Biochemist: The target is inositol monophosphatase from Actinomycetes.

Target sequence: MIDEVAQILVDAAEIAIRPRFRRLDSSQIQEKAPSDLVTVADREAEQLISRGLLKVLDIPVVGEESAAEDPSCLSALSAQSCWVVDPIDGTSNFVAGRREYAVMVAGVREH

Starting binder: QLSKEEKLYFSVMNKMKTYGKIIQEKLKKGEPITIPGKEVRVLPIKGRTTVVVVEDGNLLAYLAFINNDDDDQ

The two are predicted to dock like this:
Amino acid sequence: MIDEVAQILVDAAEIAIRPRFRRLDSSQIQEKAPSDLVTVADREAEQLISRGLLKVLDIPVVGEESAAEDPSCLSALSAQSCWVVDPIDGTSNFVAGRREYAVMVAGVREH
Amino acid sequence: QLSKEEKLYFSVMNKMKTYGKIIQEKLKKGEPITIPGKEVRVLPIKGRTTVVVVEDGNLLAYLAFINNDDDDQ
């Protein structure tokens, strides 16, 4: 499970994120709020990660970008288990061409 | 006032972001990837560094992947 999740994150980065590093134009970048950016890379990576995670364990997925668009998706946190996805942590660094970004996911289990 | 679901979501997101900052700093400095009090596993996947932080025995959190595409440049 851990290895499968790690491969999903790396694959999403290679498909959706890395090809766009220092190759974004202004139409591919949206400012959701002051100092709060989202790009086409964030959106595509979130979709790829979500699809992969459901194949590993079929539980609800909450992505940072989906939650920003529709907060009602946070009701998934009422389940006993869920995935939480941050497709690009450090989007401002990514947009600025700085290397300090990450792809992150958490499996959340109630105990 | 935040719902139970919102509190949990933000708690998880803040924790992931905190771990990400610690891990990124250690990678940049070439230091061992450790977090005090946490089990940390480092998995190289296709030339990328993937880091997993294990919370406790009953709560499983996958926090993986800090990589910098241009470290080879």

Structural biologist: Every structure and binding effect we discuss is computed, not measured.

Biochemist: The first trial is Y9D+M16L+N67Y. In the binder's helix, Y9 lies against target V62, L74, L77 and V84, and M16 against target M104, V105 and A106. Loop residue N67 grazes target R99 and Y101. Favourable or unfavourable?

Structural biologist: Strongly unfavourable, by prediction. L16 keeps methionine's partners, but D9 and Y67 make no lasting contact. Replacing an aromatic ring with a charge at a hydrophobic patch is the likeliest cause, though the mutations aren't separated.

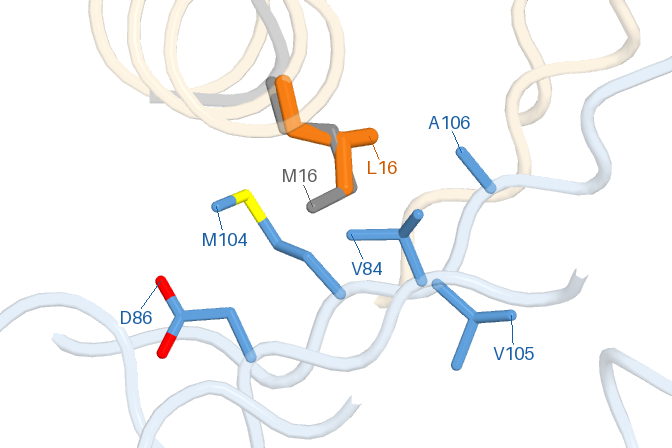
M16L beside target V84, D86 and M104–A106, with the old side chain gray, the new orange and target residues blue. These views use one predicted model apiece and draw its polar contacts as dashes; the text follows the consensus of the predictions, so the two can differ.

Biochemist: Binder A61, on the third strand, brushes target G107. Is A61P good or bad for binding?

Structural biologist: Neither, in the model, so alanine stays. Proline only skims target I2, exchanging one marginal contact for another.

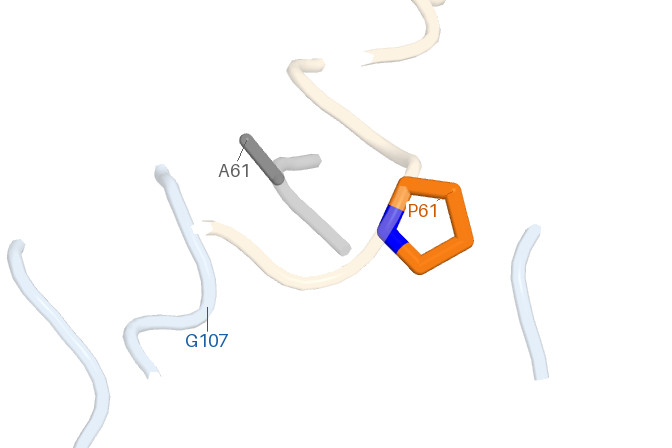
A61P with target G107.

Biochemist: Binder G57 sits in a loop, with no persistent target contact. Does G57D damage binding?

Structural biologist: It doesn't; predicted binding improves, and D57 joins the working design. Aspartate makes no lasting contact either. Elsewhere, binder L43, T49 and V51 gain target I2, V10 and A6, while I45 and K46 lose contacts. Any benefit seems indirect.

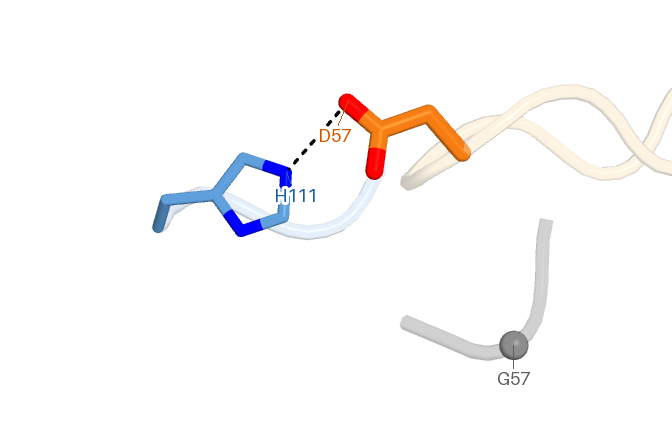
G57D near target H111, with the old binder overlaid on the new pose.

Biochemist: Helix residue V12 rests against target V84 and V108. How does V12T fare?

Structural biologist: It looks neutral computationally and isn't kept. Threonine retains target V84, while binder L8 picks up V108. Its valine-like shape probably suffices.

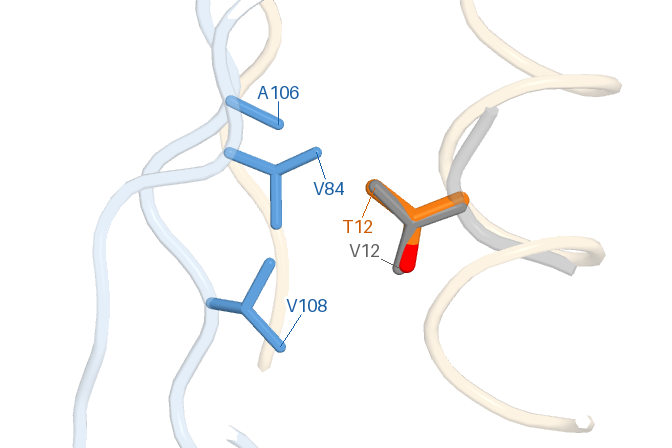
V12T with target V84, A106 and V108.

Biochemist: Next is G20R+Y62I+I66P. Helix residue G20 has no regular partner. Strand residue Y62 contacts target I2, V5 and V105, and loop residue I66 meets target A13, R18 and Y101. Good or bad?

Structural biologist: Good, the prediction says, and all three enter the working design. R20 lies along target Y101, A102 and M104, forms a salt bridge with D89 and hydrogen-bonds to the E100 backbone. I62 fits against target I2, V5, A6 and L9, keeping its backbone bond to V105. P66 meets target R99 and Y101. Arginine's long reach plausibly helps, but no mutation can be credited alone.

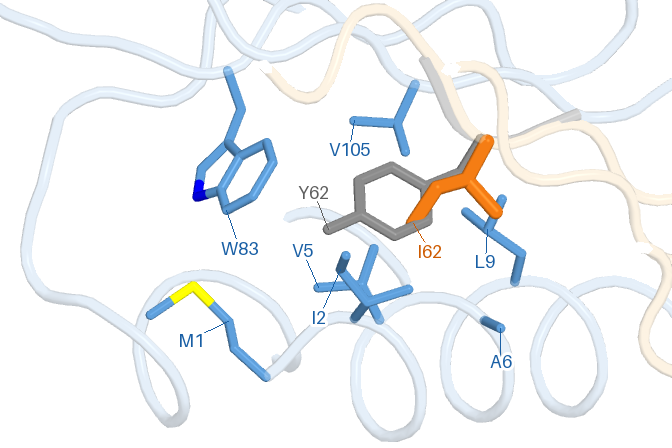
Y62I among target M1, I2, V5, A6, L9, W83 and V105.

Biochemist: Does P66Y, replacing that proline beside target R99 and Y101, harm binding?

Structural biologist: It does; modelled binding suffers, so proline stays. Tyrosine keeps target Y101 but trades R99 for R18, and salt bridges to target D3 and D11 disappear. Proline's compact, rigid ring may position the loop better.

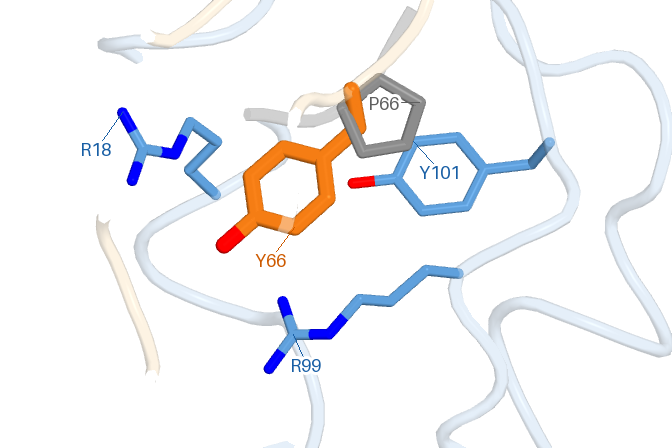
P66Y with target R18, R99 and Y101.

Biochemist: Consider V12L+M16A+N68R. Binder V12 covers target V84 and V108, M16 spans target M104 to A106, and loop residue N68 grazes target R99. Favourable or unfavourable?

Structural biologist: Predicted to be unfavourable, and discarded. L12 makes only glancing contacts, A16 retains just target M104, and R68 finds no partner. Poorer hydrophobic packing along the helix could explain it, without singling out one mutation.

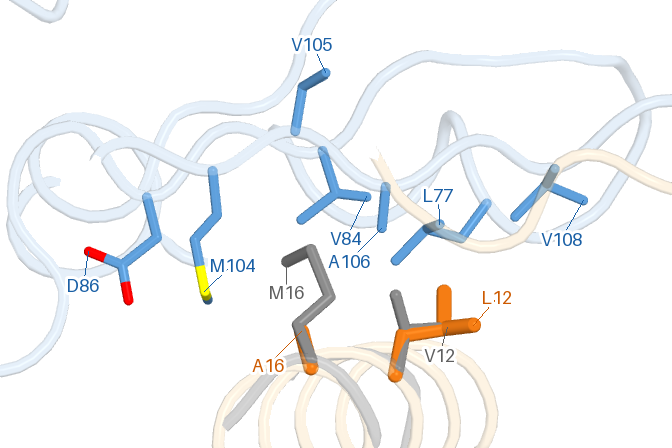
M16A and V12L facing target L77, V84, D86, M104–A106 and V108.

Biochemist: In the helix, E6 skims target L74, and Q24 touches target E100 and hydrogen-bonds to the Y101 backbone. Terminal Q73 is unengaged. Is E6S+Q24E+Q73N good or bad?

Structural biologist: Neither, as computed, and the working design stands. Contacts are essentially unchanged, which probably explains it, even with binder E24 beside acidic target E100.

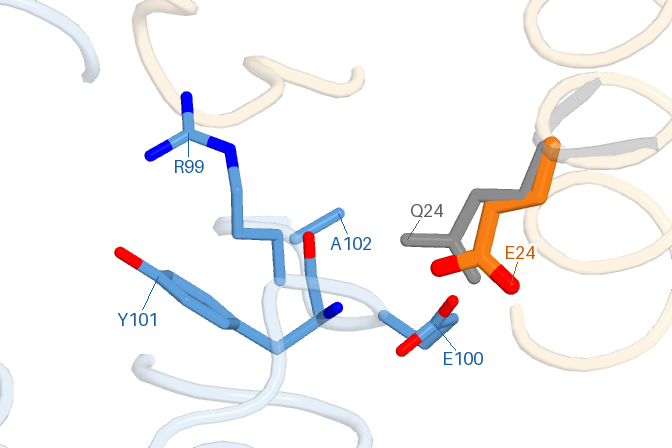
Q24E beside target R99, E100, Y101 and A102.

Biochemist: Helix residue K28 forms a salt bridge with target E100. Does K28R weaken binding?

Structural biologist: No; predicted binding holds steady, and lysine stays. Arginine loses the contact, suggesting that this bridge contributes little.

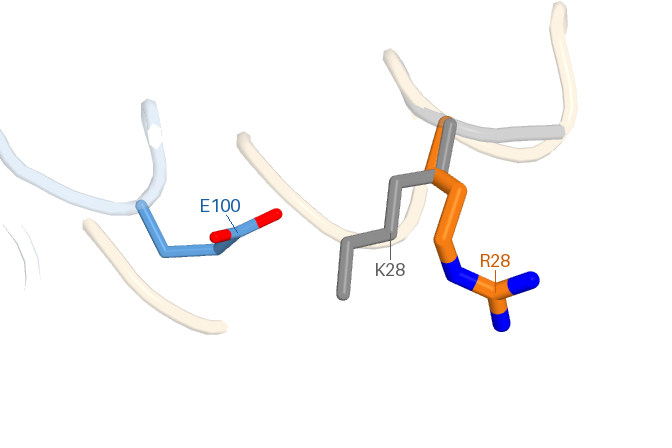
K28R with target E100.

Biochemist: Now V12T+I45K+K46L. Besides V12's contacts with target V84 and V108, strand residue I45 touches target A6, Q7 and V10. Loop residue K46 touches target V10 and pairs with D11. What's the effect?

Structural biologist: Neutral in the prediction, so none is retained. T12 holds both valines, K45 disengages, and L46 keeps target V10 without the salt bridge. This edge of the interface seems tolerant.

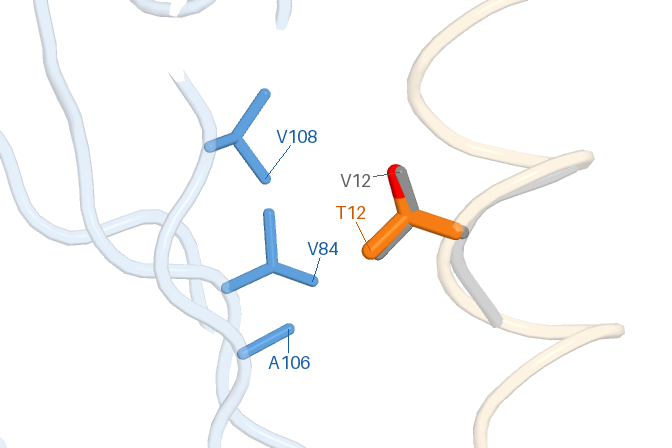
V12T facing target V84, A106 and V108.

Biochemist: Binder R48, on the second strand, contacts target V10 and pairs with E14, close to positively charged R18. Tail residues D72 and Q73 are unengaged. Good or bad: R48M+D72E+Q73R?

Structural biologist: Neither is predicted, and we keep the working design. M48 lies against target V10 and A13, E72 reaches target R18, and R73 stays free. Losing a repulsion may offset losing the salt bridge.

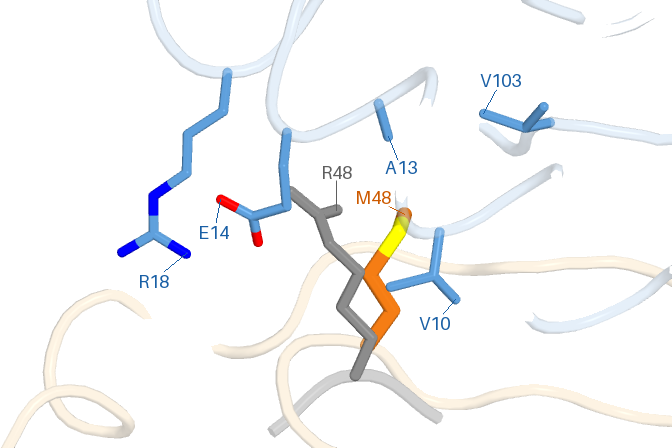
R48M with target V10, A13, E14, R18 and V103.

Biochemist: Does N68D, where the binder's loop brushes target R99, impair binding?

Structural biologist: It doesn't; computed binding is stable, and asparagine remains. D68 gains a backbone hydrogen bond to target R99, while binder R41 loses its bridge to target D3. Both may be minor.

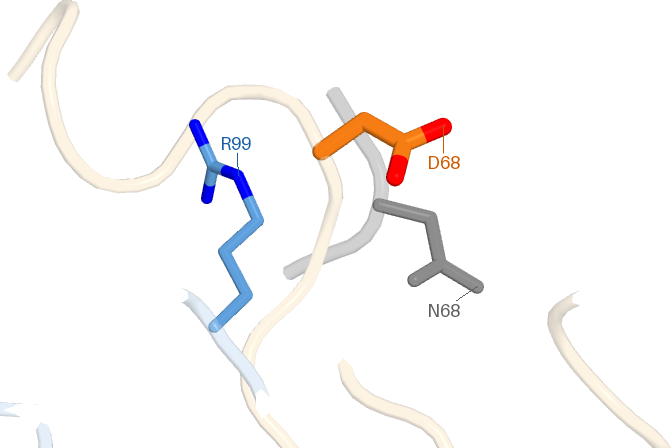
N68D with target R99.

Biochemist: K46A on its own replaces the lysine contacting target V10 and D11. Favourable or unfavourable?

Structural biologist: Neither; it models as neutral and isn't adopted. Alanine merely grazes target V10 and E14, so the D11 bridge again looks dispensable.

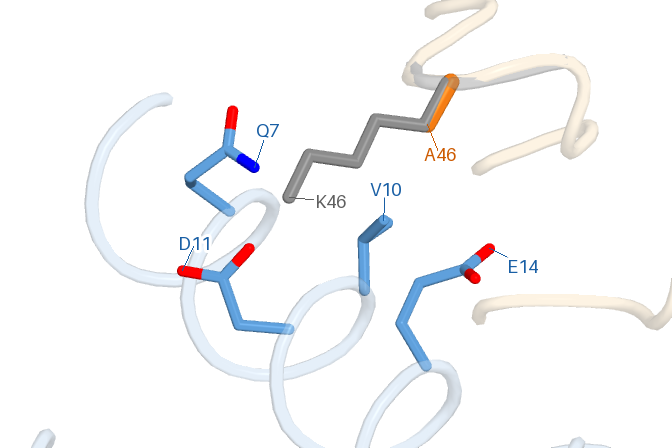
K46A with target Q7, V10, D11 and E14.

Biochemist: Strand residues R41 and R48 pair with target D3 and E14 respectively, while D72 is free. Is R41H+R48Y+D72N good or bad?

Structural biologist: The prediction hardly moves, and none carries forward. H41 and N72 lack lasting contacts. Y48 covers target V10, A13 and E14, hydrogen-bonding to the last. Position 48 apparently accepts varied large side chains.

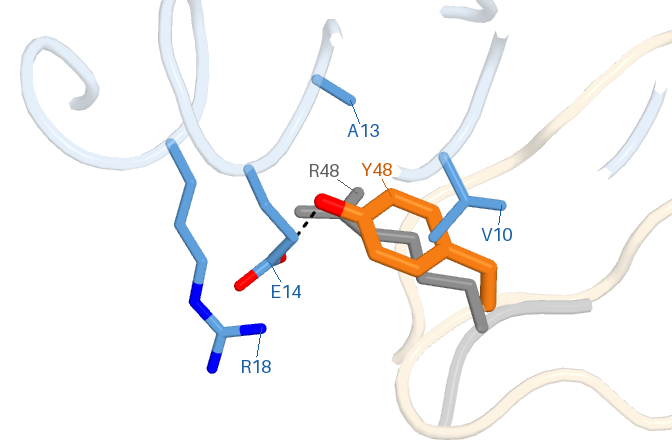
R48Y with target V10, A13, E14 and R18.

Biochemist: Binder L60, on the third strand, lightly contacts target V105 to G107. Does L60M hurt binding?

Structural biologist: No, expected binding is about the same, so leucine stays. M60 reaches target I2 and bonds backbone to backbone with G107, but binder L59 loses target I2 and W83. The changes may cancel.

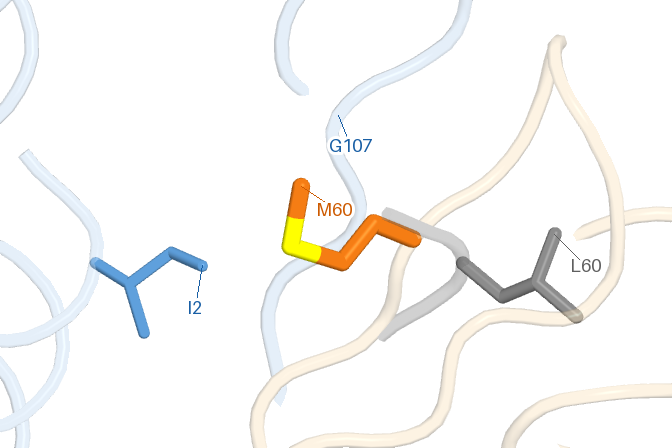
L60M with target I2 and G107.

Biochemist: Take E5R+M13Q+L59E. In the helix, E5 touches target L74 and hydrogen-bonds to S78, while M13 meets target E64, V84 and D86. Strand residue L59 rests on target I2 and W83. Favourable or unfavourable?

Structural biologist: Very unfavourable in the model, and dropped. R5 shifts to target S75 and L77, losing the hydrogen bond. Q13 keeps only target V84, and E59 just brushes target G107. Making two hydrophobic contact residues polar probably costs packing, though E5R could contribute.

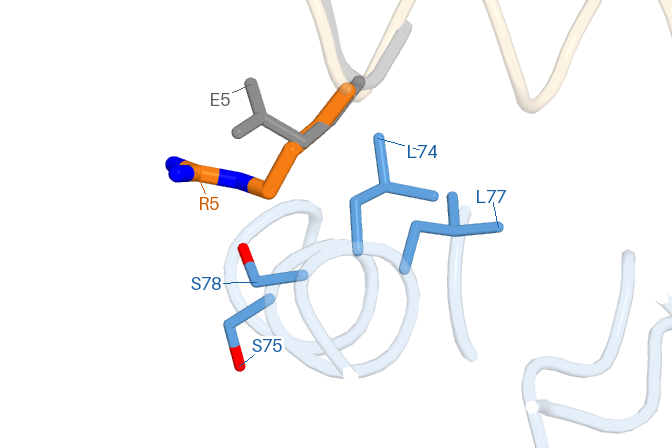
E5R with target L74, S75, L77 and S78.

Biochemist: Which design is best overall?

Structural biologist: The one carrying G20R+G57D+Y62I+I66P. It is predicted to bind far better than the start, with a confidently modelled interface.

Final sequence: QLSKEEKLYFSVMNKMKTYRKIIQEKLKKGEPITIPGKEVRVLPIKGRTTVVVVEDDNLLAILAFPNNDDDDQ

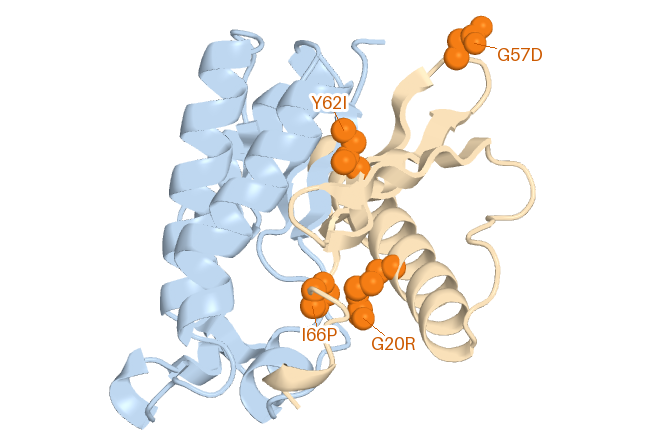
The final complex, with the target pale blue, the binder pale orange and side chains differing from the start as orange spheres.

Biochemist: So what does this target want?

Structural biologist: The predictions favour hydrophobic packing from a helix and a strand. On the helix, binder Y9, V12, M13 and M16 cover the surface around target L77, V84 and M104, with threonine tolerated at 12, while R20 reaches target D89. On the strand, L59 and I62 meet the patch around target I2, and backbone bonds join positions 62 and 64 to target V105 and V103. Proline is preferred to tyrosine at 66, and aspartate to glycine at 57.

Outlying salt bridges from binder 28, 41, 46 and 48 look negotiable. The predictions argue against charged or polar residues at 9, 13 and 59, and against shrinking 16 while enlarging 12, though those warnings all rest on combined mutations.